# Designing a minibinder for a Paenibacillus acyl carrier protein

Target, an acyl carrier protein from Paenibacillus: MMTVKYEEVENYLYNILQDRLELFGVTRGDFTDSFQLLPGVVDSIGFLELVAQVEQNFEVEMDFEHSDPEQYTKLAGFIQCIKGF

Starting minibinder: SPEEAMMRLLKRMRRIMKKSLREIRANYKKQRAAAQALIDQLDEVERSGADVKTTKRVVASVLDGYLAIVKAIHAALAAGNPDLLNN

Here is the predicted structure of the unmutated complex.
């Protein structure tokens, strides 16, 4: 049984956002733990869609009730909202 | 299904907003009123039976409003001027 790893989620997010990241001039090296997902590369609709895509692709549930929005709108904070992380 | 995903988003956002309202200090009246208005918008769209597209837009709008509330509280506290929140 495989568990979901942080790096797998990070790579997945980079891949699905890659066209938008290119438009914003964001390189893979810029896509770091503190990278601001919202606002910026996604709007609020896009952010909610990212949640659904991560939950579906990795078969996980995300929980934002125990995190500060200034943290979970950033790449690392977003990934850490996956239950079990 | 799209309907199930929509309901999950709505319920998630409602839980976030209710928790936020409980955590905002009572004397931050403007911020508490804003939070309650966002909760009311979620309740109204659910009651109306709106379609998936409309419901998603309302939930996204509520998220925008929530982020604005958090930003305003953090900015006032960082500036050492919590009285800005009592207006």
């Amino acid at each position: 049984m495989m568990t979901v790893k942080y790096e797998e989620v990070e790579n997945y997010l980079y891949n699905i956002l890659q066209d938008r990241l290119e438009l914003f001039g964001v390189t893979r090296g810029d896509f770091t733990d503190s990278f601001q997902l919202l606002p910026g590369v996604v709007d609020s609709i896009g952010f909610l869609e990212l949640v659904a895509q991560v939950e579906q692709n990795f078969e996980v549930e995300m929980d934002f009730e125990h995190s500060d929005p200034e943290q979970y709108t950033k790449l690392a904070g977003f990934i850490q909202c996956i239950k079990g992380f | 299904s799209p309907e199930e995903a929509m309901m999950r988003l709505l319920k998630r956002m409602r839980r976030i907003m209710k928790k936020s309202l409980r955590e905002i200090r009572a004397n931050y009246k403007k911020q508490r009123a804003a939070a309650q208005a966002l909760i009311d918008q979620l309740d109204e769209v659910e009651r109306s039976g709106a379609d998936v597209k409309t419901t998603k837009r309302v939930v996204a709008s509520v998220l925008d409003g929530y982020l604005a509330i958090v930003k305003a509280i953090h900015a006032a506290l960082a500036a050492g001027n919590p009285d800005l929140l009592n207006n």

All structures and binding changes here are a computational model's predictions, not measurements.

## 1. D64Q+H74N

The starting design is the first incumbent. On its helix 3, D64 hydrogen-bonds to target S44, while H74 hydrogen-bonds to and rests against target E70. How does a mutant with amides at both positions compare?

Result: It is less likely to bind, by the model, and has no reliable pose. Changing side-chain reach may disrupt either hydrogen bond, but the two effects cannot be separated.

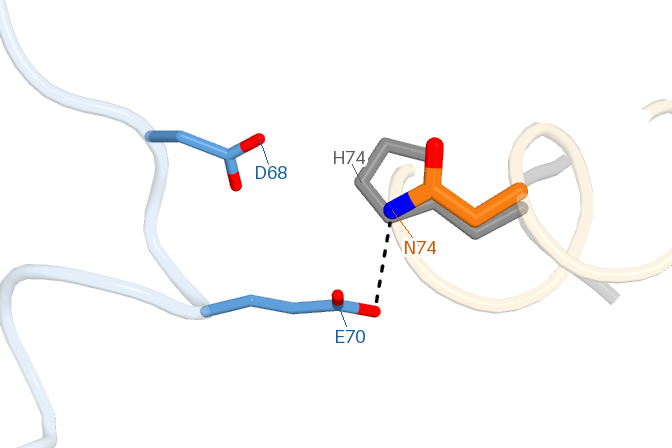
H74N near target D68 and E70, with the old side chain gray, the new one orange and target residues blue. These views use one predicted model apiece and draw its polar contacts as dashes; the text follows the consensus of the predictions, so the two can differ.

## 2. M13W+V70I

Binder M13, on helix 1, has no consistent target contact, and V70, on helix 3, lies against target P69. What does enlarging both do?

Result: The predicted loss is large, with no dependable placement on the target. Tryptophan adds far more bulk than isoleucine does, so crowding at position 13 is a plausible cause, though unproven.

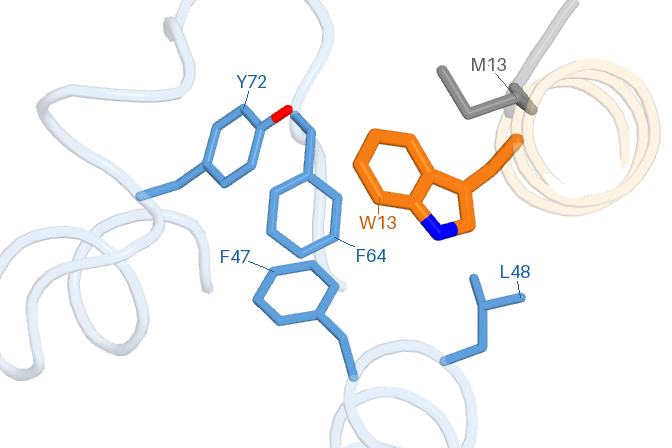
M13W with target F47, L48, F64 and Y72.

## 3. R8Q+L63M

On binder helix 1, R8 only grazes target E55. On helix 3, L63 packs against target S44 and L48. How do glutamine and methionine fare here?

Result: The model rates binding less likely and settles on no clear pose. Flexible methionine may fit less snugly than leucine, or the lost positive charge may matter on this acidic target.

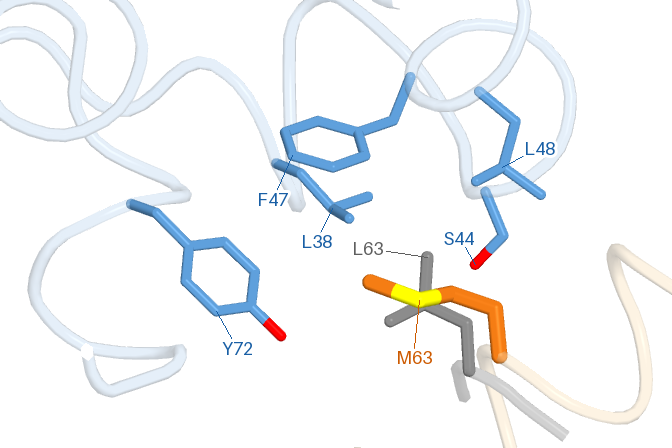
L63M among target L38, S44, F47, L48 and Y72.

## 4. Y66L+L67Y

These neighbors on binder helix 3 both touch target P69, and L67 also reaches target L38. What happens when they trade places?

Result: The swap brings a predicted loss and an uncertain pose. Composition is unchanged, which suggests that the position of the bulky ring matters.

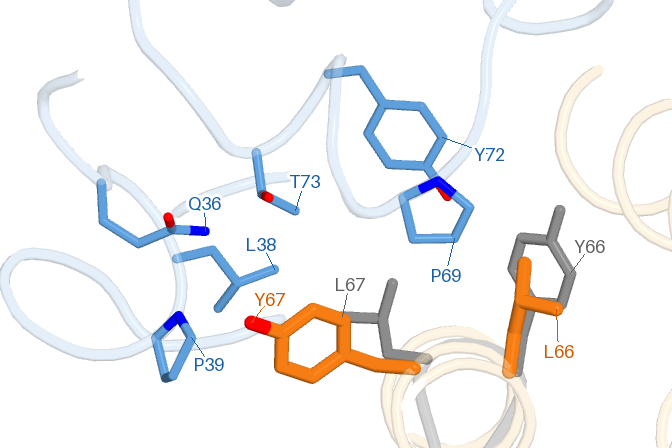
Y66L+L67Y with target Q36, L38, P39, P69, Y72 and T73.

## 5. R12P

Binder R12, on helix 1, forms a salt bridge with target E55 and leans on target F64. What does proline do in its place?

Result: This mutant is less likely to bind, by the model, which cannot place it confidently. Losing arginine's charge and reach probably hurts, and proline may also distort the helix.

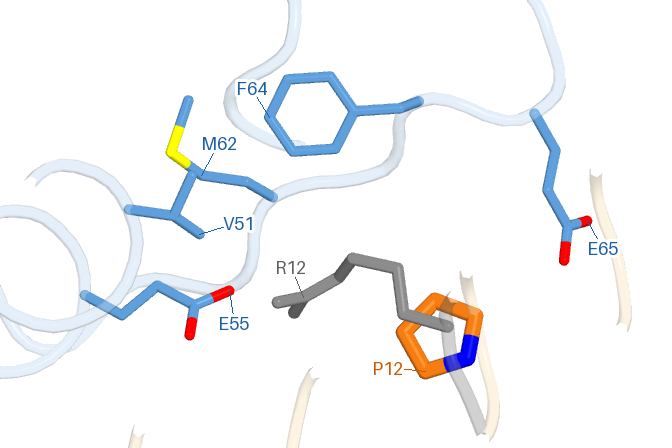
R12P, overlaid on the earlier design's pose, with target V51, E55, M62, F64 and E65.

## 6. R15Q+Y66D

Binder R15 lies against target E65 and pairs with its charge, while binder Y66 covers target P69. How does the model judge these replacements?

Result: Binding becomes far less likely, and no trustworthy pose emerges. Glutamine cannot form the salt bridge, and aspartate replaces a ring with a negative charge near an acidic surface. Either could be responsible.

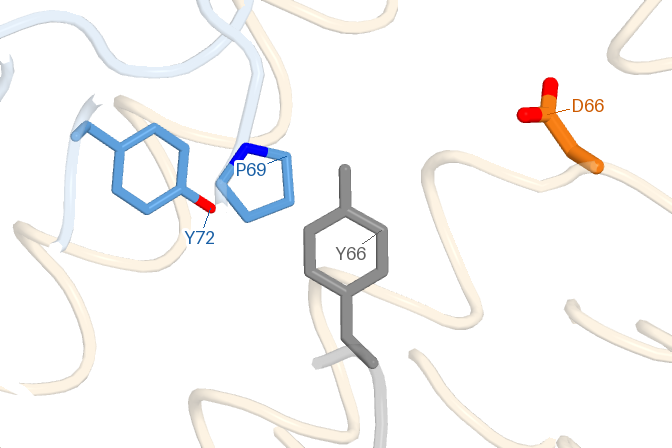
Y66D, overlaid on the earlier design's pose, with target P69 and Y72.

## 7. Q41A

Q41 sits on binder helix 2 and makes no lasting contact with the target. What is the effect of shortening it?

Result: Predicted binding is essentially unchanged, so the incumbent stays. A41 is also out of contact, which probably explains the indifference. Elsewhere, binder R12 gains a hydrogen bond to the backbone of target M62, and binder L63 slips off target L48.

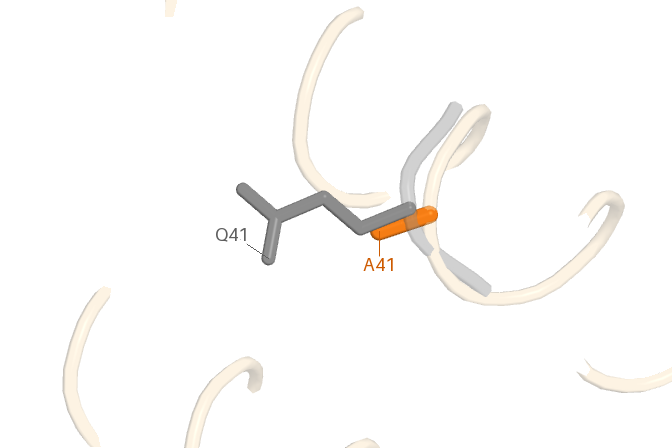
Q41A, with no target residue near enough to draw.

## 8. K56L

Binder K56, on helix 3, does not consistently touch the target. What follows from substituting leucine?

Result: This is a predicted gain, and the mutant becomes the incumbent. L56 packs against target I45, L48 and E49, probably extending the hydrophobic interface over a patch that lysine leaves unused. Binder R12 also gains a hydrogen bond to the backbone of target M62, and binder I16 now touches target E65.

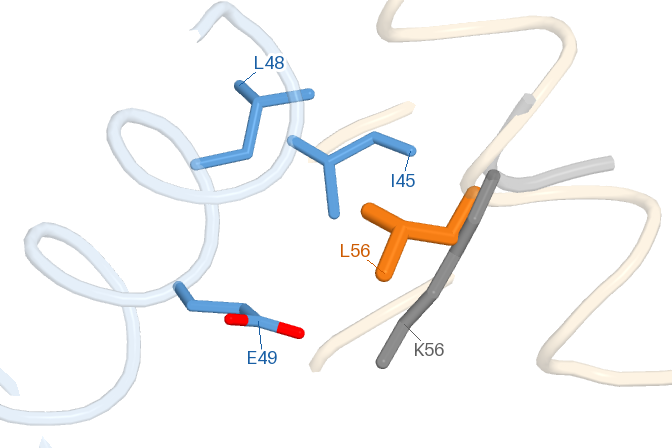
K56L beside target I45, L48 and E49.

## 9. V70I+H74R

In the incumbent, V70 rests on target P69 and H74 hydrogen-bonds to target E70. How do two larger side chains on helix 3 compare?

Result: The mutant is more likely to bind, by the model, and both mutations join K56L in the incumbent. I70 keeps the contact with P69, while R74 forms salt bridges with target D68 and E70. A long, positive side chain suits that acidic pair, although neither mutation is tested alone. Since isoleucine is accommodated here, M13W looks the likelier problem in mutant 2.

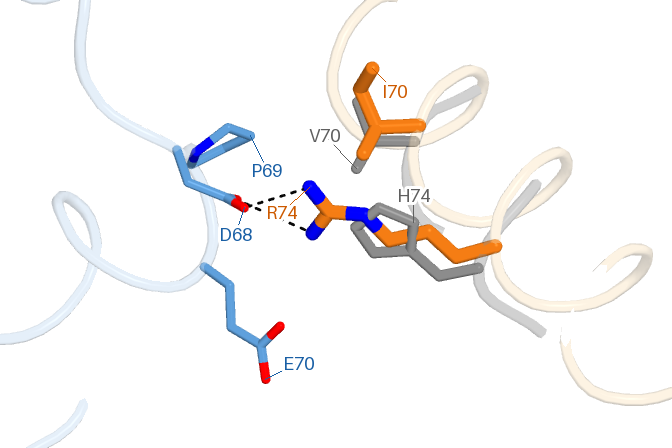
V70I+H74R with target D68, P69 and E70.

## 10. A5P+S20D

Neither A5 nor S20, both on binder helix 1, is in steady contact with the target. What do proline and aspartate change?

Result: A large predicted loss follows, with no reliable pose. Lost contacts do not explain it. Proline might disturb the helix, or aspartate might repel the target's acidic residues.

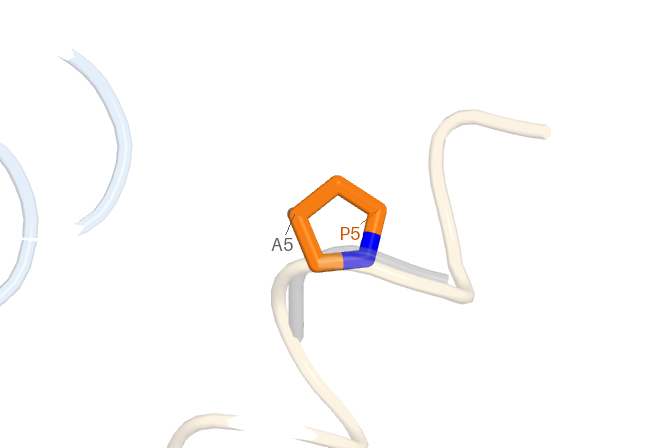
A5P, with no target residue close enough to show.

## 11. L9V+K19D

On binder helix 1, L9 packs against target L48 and V51, and K19 just brushes target E65 and H66. What comes of shortening one and reversing the other's charge?

Result: The model finds binding far less likely and the placement unresolved. Valine may fall short of the hydrophobic patch, while aspartate would bring a like charge near E65. Their shares of the loss are unknown.

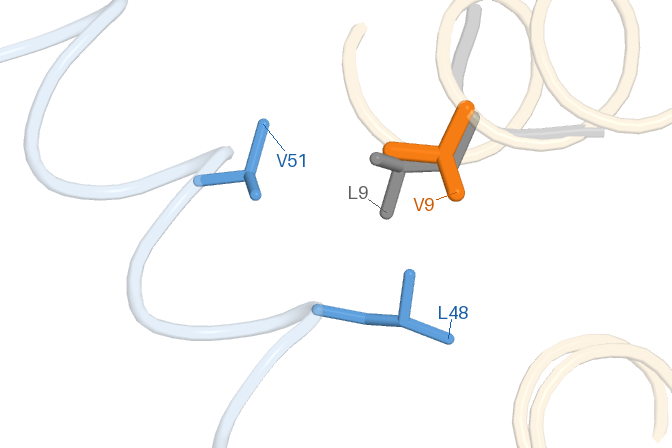
L9V, overlaid on the earlier design's pose, with target L48 and V51.

## 12. A60Q

Binder A60, on helix 3, sits against target S44 and I45. How does glutamine fare there?

Result: This single mutation gives a large predicted loss and no convincing pose. The two backbones probably approach so closely that only a small side chain fits.

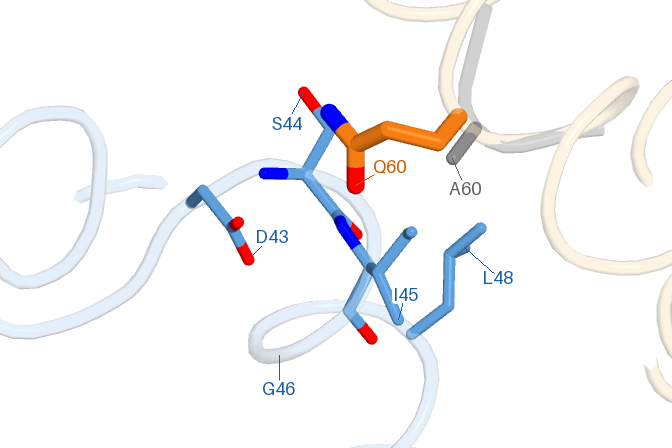
A60Q, overlaid on the earlier design's pose, with target D43, S44, I45, G46 and L48.

## 13. R12A

Binder R12 now has a salt bridge to target E55, a hydrogen bond to the backbone of target M62 and packing against target F64. What does helix-friendly alanine do here?

Result: The mutant is far less likely to bind, by the model, and cannot be docked with confidence. Alanine should preserve the helix, so this result and R12P together point to the arginine side chain itself as an anchor.

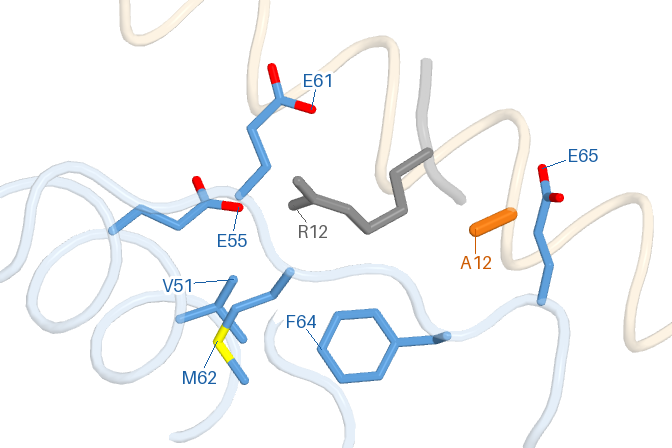
R12A with target V51, E55, E61, M62, F64 and E65.

## 14. L63K

Binder L63 contacts target S44 and L48. What is the effect of a positive charge at this position?

Result: The predicted loss is large, and the pose is uncertain. Although the target is acidic overall, this patch is mostly hydrophobic, and lysine would probably bury its charge without a partner.

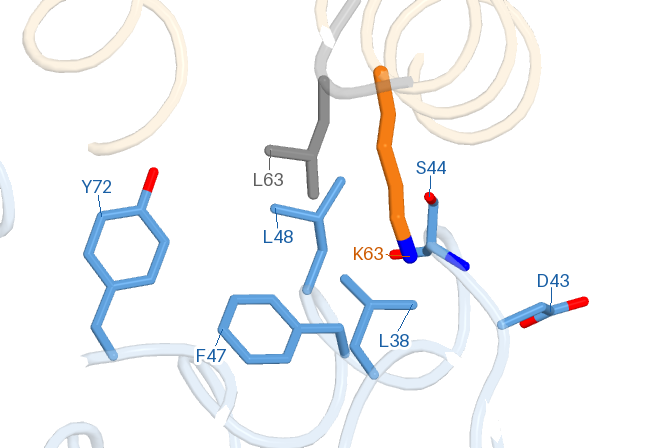
L63K, overlaid on the earlier design's pose, with target L38, D43, S44, F47, L48 and Y72.

## 15. I16T+A60K

Binder I16 lies on target F64 and E65, and binder A60 meets target S44 and I45. How does the model rate threonine and lysine in their places?

Result: It rates binding far less likely and finds no dependable arrangement. Given A60Q, crowding by lysine could be enough. Threonine may also cover F64 less well, but its effect is not isolated.

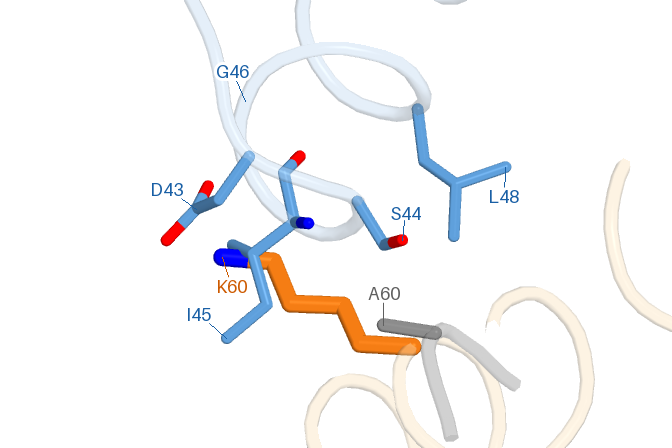
A60K, overlaid on the earlier design's pose, with target D43, S44, I45, G46 and L48.

## 16. L56N+D64T

Binder L56 covers target I45, L48 and E49, while binder D64 hydrogen-bonds to target S44. What do these two polar replacements do?

Result: They produce a large predicted loss, without a clear pose. Asparagine probably gives up leucine's hydrophobic packing, and threonine may miss the hydrogen bond. Both mutants that alter D64 lose ground, but each carries a second mutation.

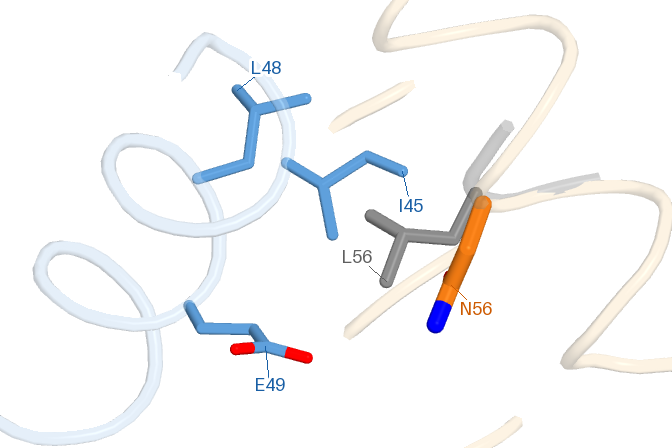
L56N, overlaid on the earlier design's pose, with target I45, L48 and E49.

## 17. A33P+K53S

Binder A33, on helix 2, and K53, on helix 3, have no regular contact with the target. How does changing both affect the prediction?

Result: The predicted gain is large, and this mutant becomes the incumbent. Neither P33 nor S53 makes a steady target contact, but helix 1 shifts its contacts. Binder A5 now touches target Q56, and binder M6 meets target E49 and A52. Meanwhile, binder R8 loses a salt bridge to target E55, L9 leaves target L48 and R12 leaves target F64. A change in how the binder's helices sit is possible, but the contacts do not establish the cause or which mutation matters.

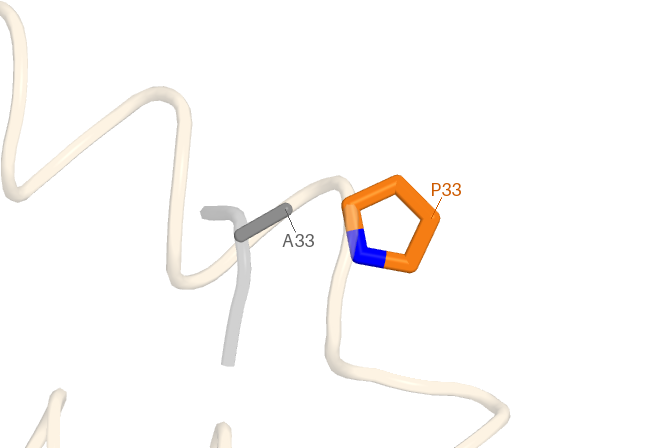
A33P, with no target residue within drawing range.

## The final design

The best design carries A33P+K53S+K56L+V70I+H74R. By the model, it is far more likely to bind than the starting design, and its interface is confidently predicted.

Final sequence: SPEEAMMRLLKRMRRIMKKSLREIRANYKKQRPAAQALIDQLDEVERSGADVSTTLRVVASVLDGYLAIIKAIRAALAAGNPDLLNN

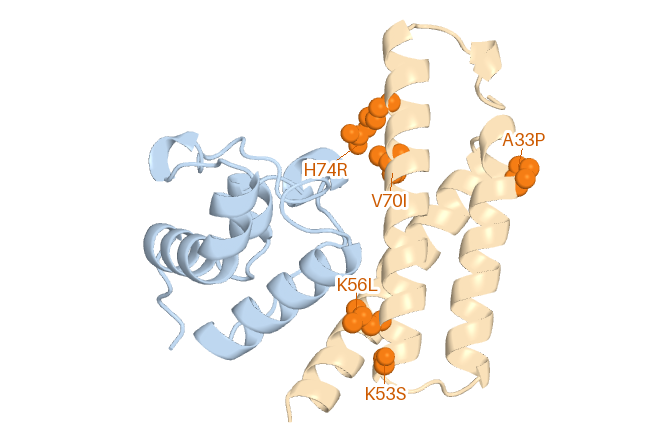
The final complex, with the target pale blue, the binder pale orange and side chains that differ from the start as orange spheres.

## What this target wants

The predictions favor a hydrophobic center built from binder helices 1 and 3. On helix 3, L56 and L63 cover target I45, F47 and L48, with small A60 between them against target S44 and I45. Binder Y66, L67 and I70 gather around target P69. On helix 1, M6 and L9 meet target A52, while M13 and I16 pack against target F64.

Around that center, the model favors long, positive side chains facing acidic ones: binder R12 with target E55, R15 and K19 with target E65, and R74 with target D68 and E70. Binder D64 retains its hydrogen bond to target S44. Support is most direct for arginine at 12, leucine at 56 and 63, and alanine at 60, where single mutations test the choice.

The predictions argue against bulk at binder position 60, charge at 63 and removing R12. Paired mutations suggest, less firmly, avoiding tryptophan at 13 and acidic residues at 19, 20 or 66. They also favor keeping P33 and S53 together, even though both lie outside the interface.